Scientist: The surface this antibody Fv covers is mostly helical, with charged side chains alongside nonpolar ones. It belongs to a putative bacterial pterin-4-alpha-carbinolamine dehydratase.

Target: MADKMDARQIKEALASLPGWRLNEAYTGIKGDKSPHDAIERAFDFPDFSAAWGFMNRCALEAEKGDHHPDWSNCYNQVVVRLTTHHCGGVSELDFALARRMNAFCNQR

Starting design: VH: EVQLLESGPGLVKPSQTLSLTCTVSGGSISSILYLWSWIRQHPGKGLEWIGYIYYDGDADYNPSLKSRVAMSVDTSKNQFSLTLSSVTAADTAVYYCARLYLAYFLFDIWGQGTLVTVSS VL: DIQMTQSPSSLSASVGDRVTIACRASQSINKNLNWYQQKPGKAPKLLIYAASTLQSGVPSRFSGSGSGTDFTLTISSVRPEDFATYFCQQGLDDSTTFGQGTKVDIK

Modelled complex:
Amino acid sequence: MADKMDARQIKEALASLPGWRLNEAYTGIKGDKSPHDAIERAFDFPDFSAAWGFMNRCALEAEKGDHHPDWSNCYNQVVVRLTTHHCGGVSELDFALARRMNAFCNQR
Amino acid sequence: EVQLLESGPGLVKPSQTLSLTCTVSGGSISSILYLWSWIRQHPGKGLEWIGYIYYDGDADYNPSLKSRVAMSVDTSKNQFSLTLSSVTAADTAVYYCARLYLAYFLFDIWGQGTLVTVSS
Amino acid sequence: DIQMTQSPSSLSASVGDRVTIACRASQSINKNLNWYQQKPGKAPKLLIYAASTLQSGVPSRFSGSGSGTDFTLTISSVRPEDFATYFCQQGLDDSTTFGQGTKVDIK
């Protein structure tokens, strides 16, 4: 079970994670949870096909690790929020998935 | 406790392919938290990252070696492997496998290292 | 590619001395700087991560500082077991590079 990170730990880890920021007021996908920490990033792509391809790769990754994003897509943009429900905030699981999403976005 | 152990030939002739395998024990190679890495150390020199591989087979390599290096993972054996083609004396080094912890992008567990000598 | 430069390449110290090792990055890496200790014939061992956080089990005489491009590893009072080679490593974004190492020898 992953431990909740404190603000210092999150700041240090975010410094190595381009494009992601802390959201201290995340209330869940339905807006029905008490505010807690999440990390979030907006990804921009040339078109919908590229955005959807990115999401498909990320979805497979998320399912393999049983750790899923709160995300949305509008045309060429994907907005991702990562949090660890059982610890009530951000954990190492969120950062690991975020790094993988950055790698998928920058495919070589 | 998780442990890593390198295996493979200690002597390779020039122009041949160097092949090494790392066996992971005490934990699963199938983890979203880690990348599985090869790092080498030439005598009298520092550490050089060779590449890392995710448990699904997605790999990334040091640009200076990319044309000669390939990595693979076998989750059923809890192992990952390195091949380096067309070796020369400059590839003589101690080769380490290491676990990369994604959250801080650091190497938290290292194998003992294996010396590979490239000599005629 | 981010180049990591350590100084000095080697130094000699007596037990009880304060030892300081510098690491400089070719561009800002914020606090993505990790330090490793390597004893002869052994694999490197993580000492410090995120520039200043001690790994579990590392003695408090070790400390790290810095942000951006300039980083320092300090051993406040060197002990016999600290004579080793020290490496810095940057973990910014999908890549990693090591400094060339600093050998700390007994005087």

Colleague: Every structure and binding outcome here is a computer prediction, with nothing measured. Numbering runs sequentially along each chain, and binder residues are marked VH or VL.

Scientist: VH Tyr54 hydrogen-bonds to target Glu61 and lies against Arg100, while VH Tyr55 grazes target Lys64 and Gly65. After VH Y54I and Y55K, does the binder attach better?

Colleague: No, it is predicted to attach less well, and its placement is uncertain. Losing the hydrogen bond and ring packing may matter, though the two edits can't be separated.

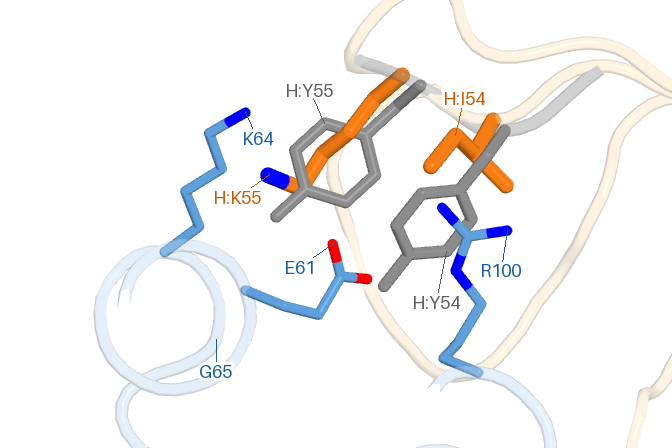
VH Y54I and Y55K overlaid on the earlier pose, with old side chains gray, new ones orange, and target Glu61, Lys64, Gly65 and Arg100 blue. Throughout, dashed lines are the polar contacts of just the one model drawn; a bond that most other predictions lack is treated as absent in the text.

Scientist: Does binding get worse or better when those same tyrosines are replaced by VH Y54R and Y55R?

Colleague: Worse, the prediction says, with no reliable pose. Arginine could pair with target Glu61, but nearby Arg57, Lys64 and Arg100 may repel it.

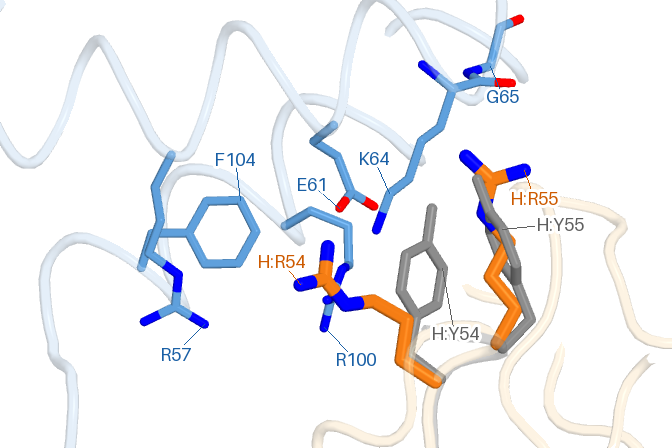
VH Y54R and Y55R overlaid on the earlier pose, near target Arg57, Glu61, Lys64 and Arg100.

Scientist: VH Asp58 forms salt bridges with target Arg57 and Arg100, and VH Asp60 has no steady contact. Tell me whether VH D58W with D60E affects binding.

Colleague: It seems to: predicted binding weakens. The new contacts are unclear, but tryptophan cannot form salt bridges, which is a plausible cause.

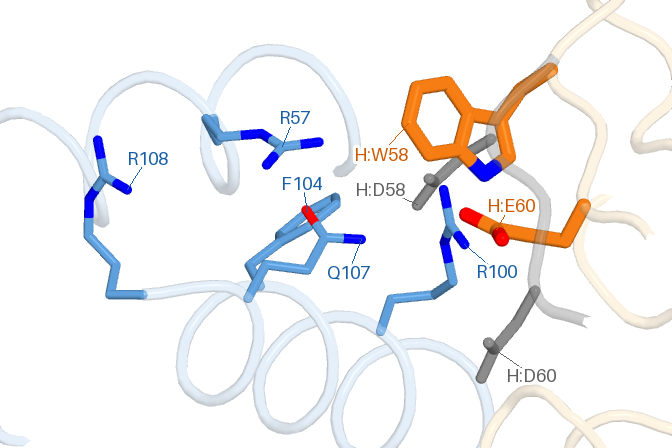
VH D58W and D60E, with target Arg57, Arg100, Phe104 and Gln107.

Scientist: VH Leu33 rests against target Glu92 and Leu93. Does VH L33H improve binding, or is it a liability?

Colleague: It's a predicted liability. No clear pose emerges, but polar histidine probably suits target Leu93 less well than leucine does.

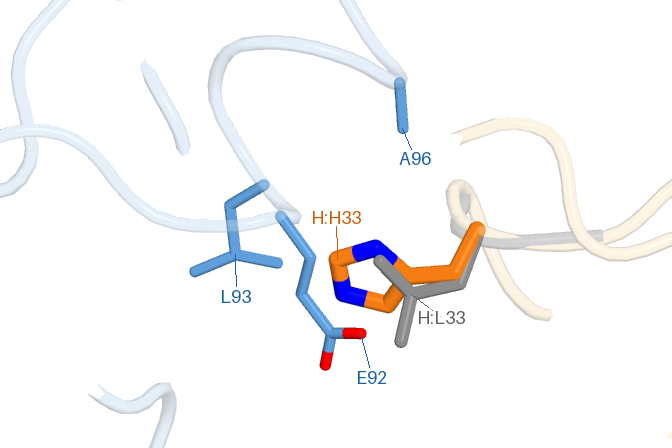
VH L33H overlaid on the earlier pose, near target Glu92, Leu93 and Ala96.

Scientist: VH Y55G removes the ring that brushes target Lys64 and Gly65. How does it change affinity?

Colleague: It is expected to lower it. The pose is unsettled, and so light a contact hardly explains the loss; glycine may loosen the loop. The starting design remains the baseline.

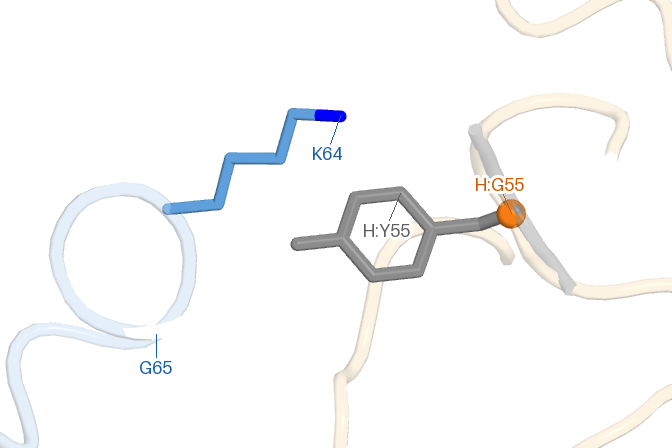
VH Y55G, with target Lys64 and Gly65.

Scientist: VL Ser52 has no lasting contact, and VL Leu92 just reaches target Ser16. After VL S52E and L92F, does the binder attach better?

Colleague: Yes, it is predicted to attach better, and both edits enter the baseline. VL Phe92 lies against target Pro18, VL Glu52 finds no steady partner, and VH Tyr104 gains contact with target Glu12. Aromatic rings pack well on proline, a possible explanation, although neither edit is tested alone.

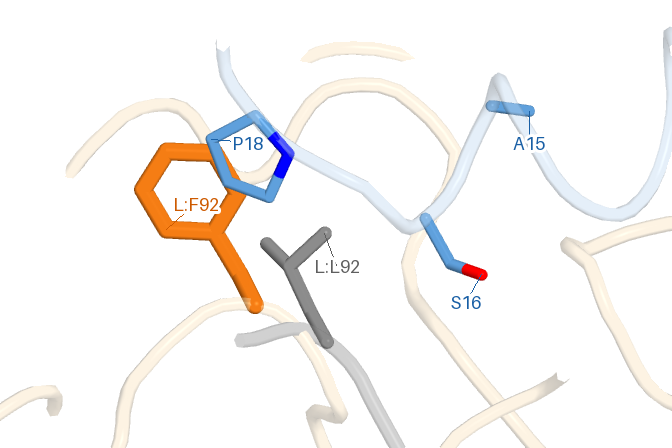
VL L92F, with target Ala15, Ser16 and Pro18.

Scientist: VH Leu33 sits on target Glu92 and Leu93, and VH Tyr55 skims target Lys64. Is binding worse or better with VH L33Y and Y55F?

Colleague: Far worse than the baseline, by prediction, with no dependable pose. Tyrosine may be too bulky for the leucine's place, and the hydroxyl lost at VH 55 could also count.

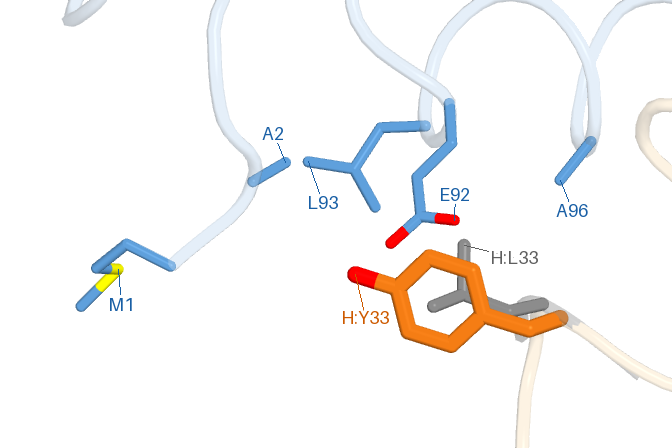
VH L33Y, with target Glu92, Leu93 and Ala96.

Scientist: VH Asp58 pairs with target Arg57 and Arg100, and VH Phe105 leans on target Arg99. Do VH D58Y and F105L affect binding?

Colleague: They seem to: computed binding weakens sharply, and the placement is doubtful. Lost charge pairing, lost ring packing against arginine, or both could be responsible.

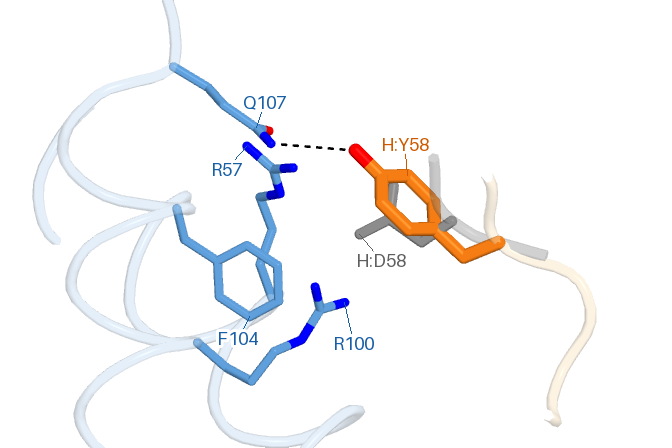
VH D58Y, with target Arg57, Arg100, Phe104 and Gln107.

Scientist: VH Ile32 contacts target Gly65 and Leu93, and VL Asn32 hydrogen-bonds to the backbone of target Ser16. Is VH I32S with VL N32E an improvement or a liability?

Colleague: A large predicted liability, leaving the contacts unresolved. Serine offers less nonpolar surface, and glutamate's side chain cannot donate a hydrogen bond, so either might hurt.

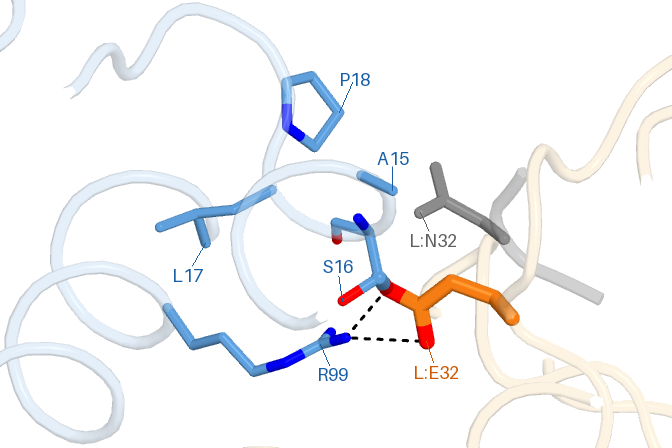
VL N32E, with target Ala15, Ser16, Pro18 and Arg99.

Scientist: VL N32L alone replaces that asparagine at target Ser16. How does affinity change?

Colleague: Modelled affinity falls steeply. There is no trustworthy pose, but leucine is similar in size and lacks the amide, suggesting that the hydrogen bond matters.

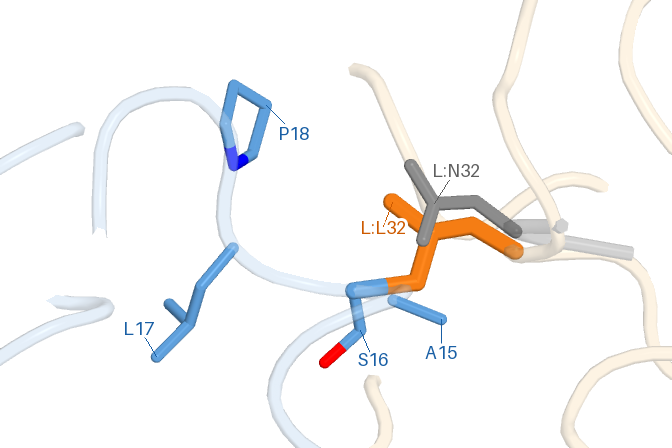
VL N32L, with target Ala15, Ser16, Leu17 and Pro18.

Scientist: VL Asp94 touches target Ala103. After VL D94E, does the binder attach better?

Colleague: Yes, in the prediction it does. VL Glu94 keeps that contact and adds a hydrogen bond to target Asn106, probably because the extra methylene extends its reach. The edit joins the baseline.

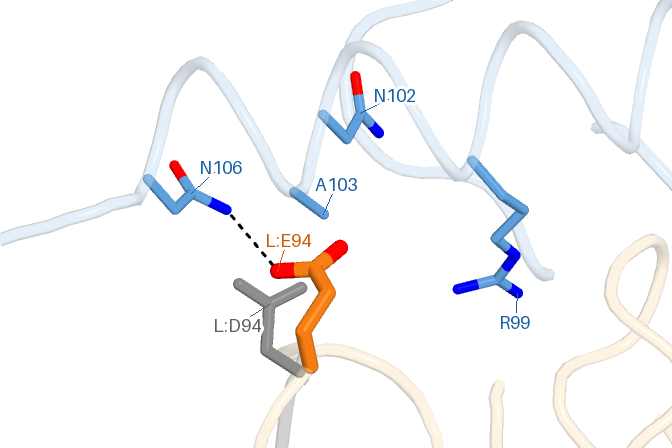
VL D94E, with target Arg99, Asn102, Ala103 and Asn106.

Scientist: VH Ile32 meets target Gly65 and Leu93, and VH Phe105 meets target Arg99. Does binding get worse or better with VH I32L and F105L?

Colleague: Much worse, as computed, and the geometry is uncertain. Both positions stay hydrophobic, so shape seems to matter at one or both.

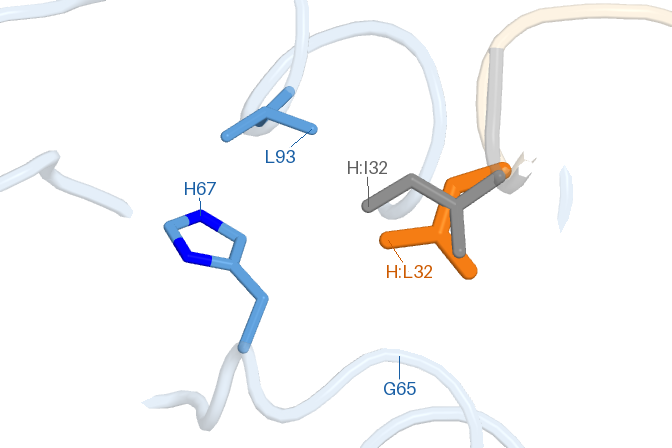
VH I32L, with target Gly65, His67 and Leu93.

Scientist: VH Asp60 still lacks a steady partner, while VH Tyr104 lies on target Glu12 and Ala13. Tell me whether VH D60S with Y104F affects binding.

Colleague: It seems to: predicted binding improves, and both edits are kept. VH Phe104 touches the same residues and VH Ser60 makes no stable contact, so the contacts don't explain the gain.

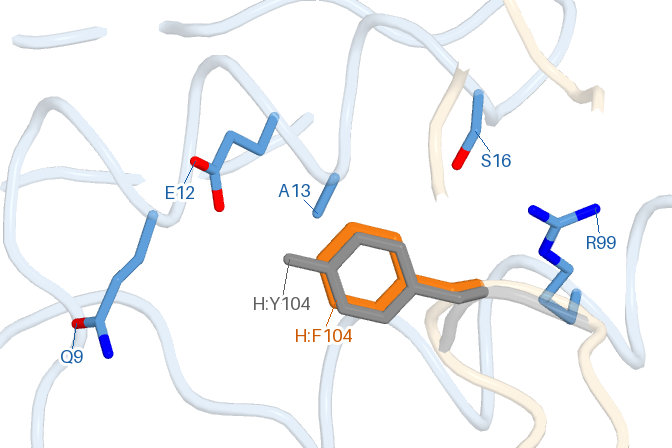
VH Y104F, with target Gln9, Glu12, Ala13 and Ser16.

Scientist: VH Ala103 only brushes target Ser16, Phe95 and Arg99. Does VH A103Y improve binding, or is it a liability?

Colleague: It's a severe liability in the prediction. The binder has no well-defined position, perhaps because the ring is too large for the space.

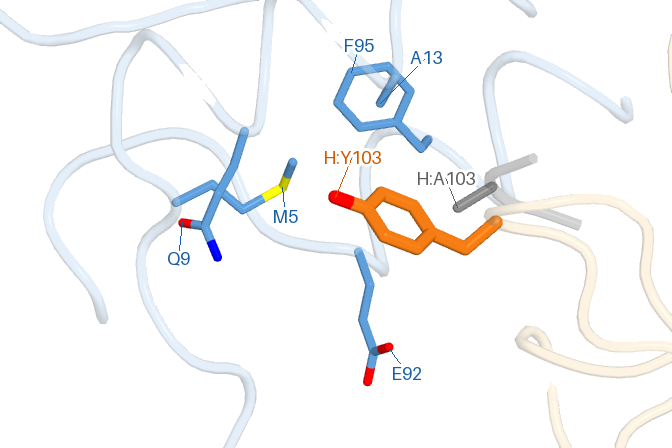
VH A103Y, with target Gln9, Ala13, Glu92 and Phe95.

Scientist: How does VH A103V, at that same lightly touching alanine, change affinity?

Colleague: It is predicted to raise it greatly, and this variant becomes the baseline. VH Val103 nestles against target Glu92 and Phe95. It probably fills a gap that alanine leaves open and tyrosine overfills.

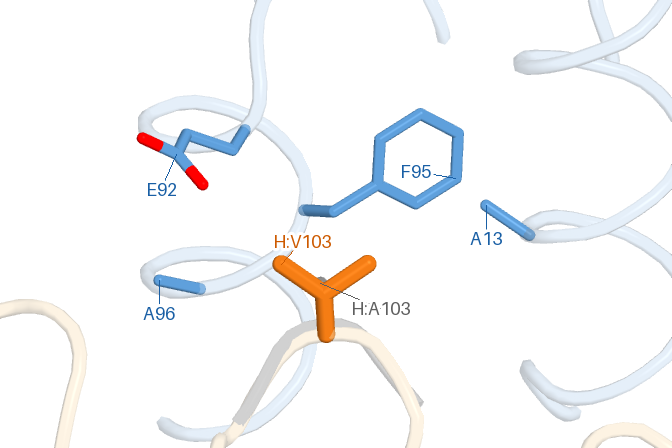
VH A103V, with target Ala13, Glu92, Phe95 and Ala96.

Scientist: VH D58P replaces the aspartate bridging target Arg57 and Arg100. Does the binder attach better afterward?

Colleague: No, it is predicted to attach far less well. VH Pro58 merely grazes target Lys64. Hydrogen bonds from VH Tyr55 to the target's Lys64 backbone and from VL Thr53 to target Glu12 disappear.

In exchange, target Arg100 gains a hydrogen bond with VH Tyr54 and a salt bridge with VL Glu94, VL Asn32 hydrogen-bonds to target Arg99, and VH Asp56 is no longer near the like charge of target Glu61. Apparently these don't offset the lost salt bridges, and proline may also distort the loop.

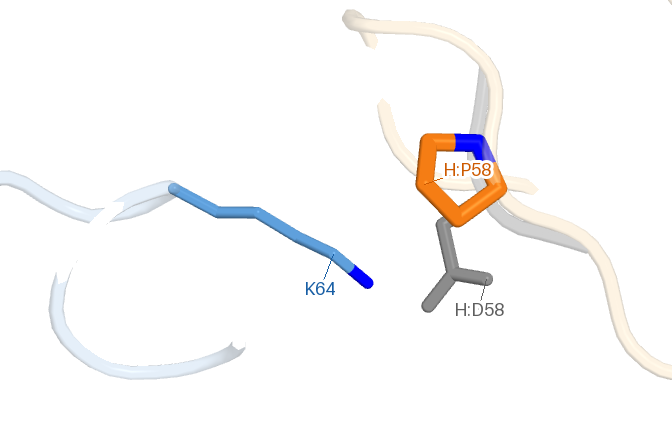
VH D58P near target Lys64, with the old binder overlaid on the new pose.

Scientist: Which design comes out best overall?

Colleague: The one carrying VH D60S, A103V and Y104F with VL S52E, L92F and D94E. It is predicted to bind far better than the start, with a confidently modelled interface.

Final design: VH: EVQLLESGPGLVKPSQTLSLTCTVSGGSISSILYLWSWIRQHPGKGLEWIGYIYYDGDASYNPSLKSRVAMSVDTSKNQFSLTLSSVTAADTAVYYCARLYLVFFLFDIWGQGTLVTVSS VL: DIQMTQSPSSLSASVGDRVTIACRASQSINKNLNWYQQKPGKAPKLLIYAAETLQSGVPSRFSGSGSGTDFTLTISSVRPEDFATYFCQQGFDESTTFGQGTKVDIK

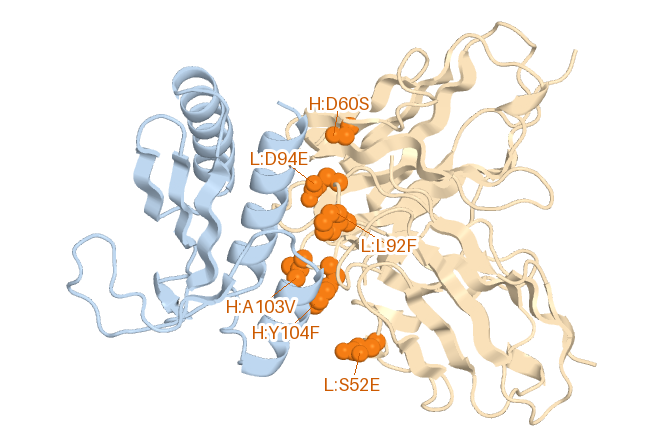
The final complex, with the target pale blue, the binder pale orange and side chains that differ from the start as orange spheres.

Scientist: So what does this target want from a binder?

Colleague: The predictions favor aspartate at VH 58 for target Arg57 and Arg100, tyrosines at VH 54 and 55 for target Glu61 and Lys64, and asparagine at VL 32 for the target's Ser16 backbone. At VL 94 they prefer glutamate, long enough to reach target Asn106.

They also favor closely fitted nonpolar side chains: VH Ile32 and Leu33 on target Leu93, and especially VH Val103 against target Phe95. Phenylalanines at VL 92, VH 104 and VH 105 cover target Pro18, Ala13 and Arg99 respectively, though their support comes only from paired edits. VH Tyr101 and Leu102, never varied, contact target Glu92 and Arg99 respectively.

The predictions argue against removing the acid at VH 58 or the amide at VL 32, adding positive charge across VH 54 and 55, and placing glycine at VH 55 or a ring at VH 33 or 103.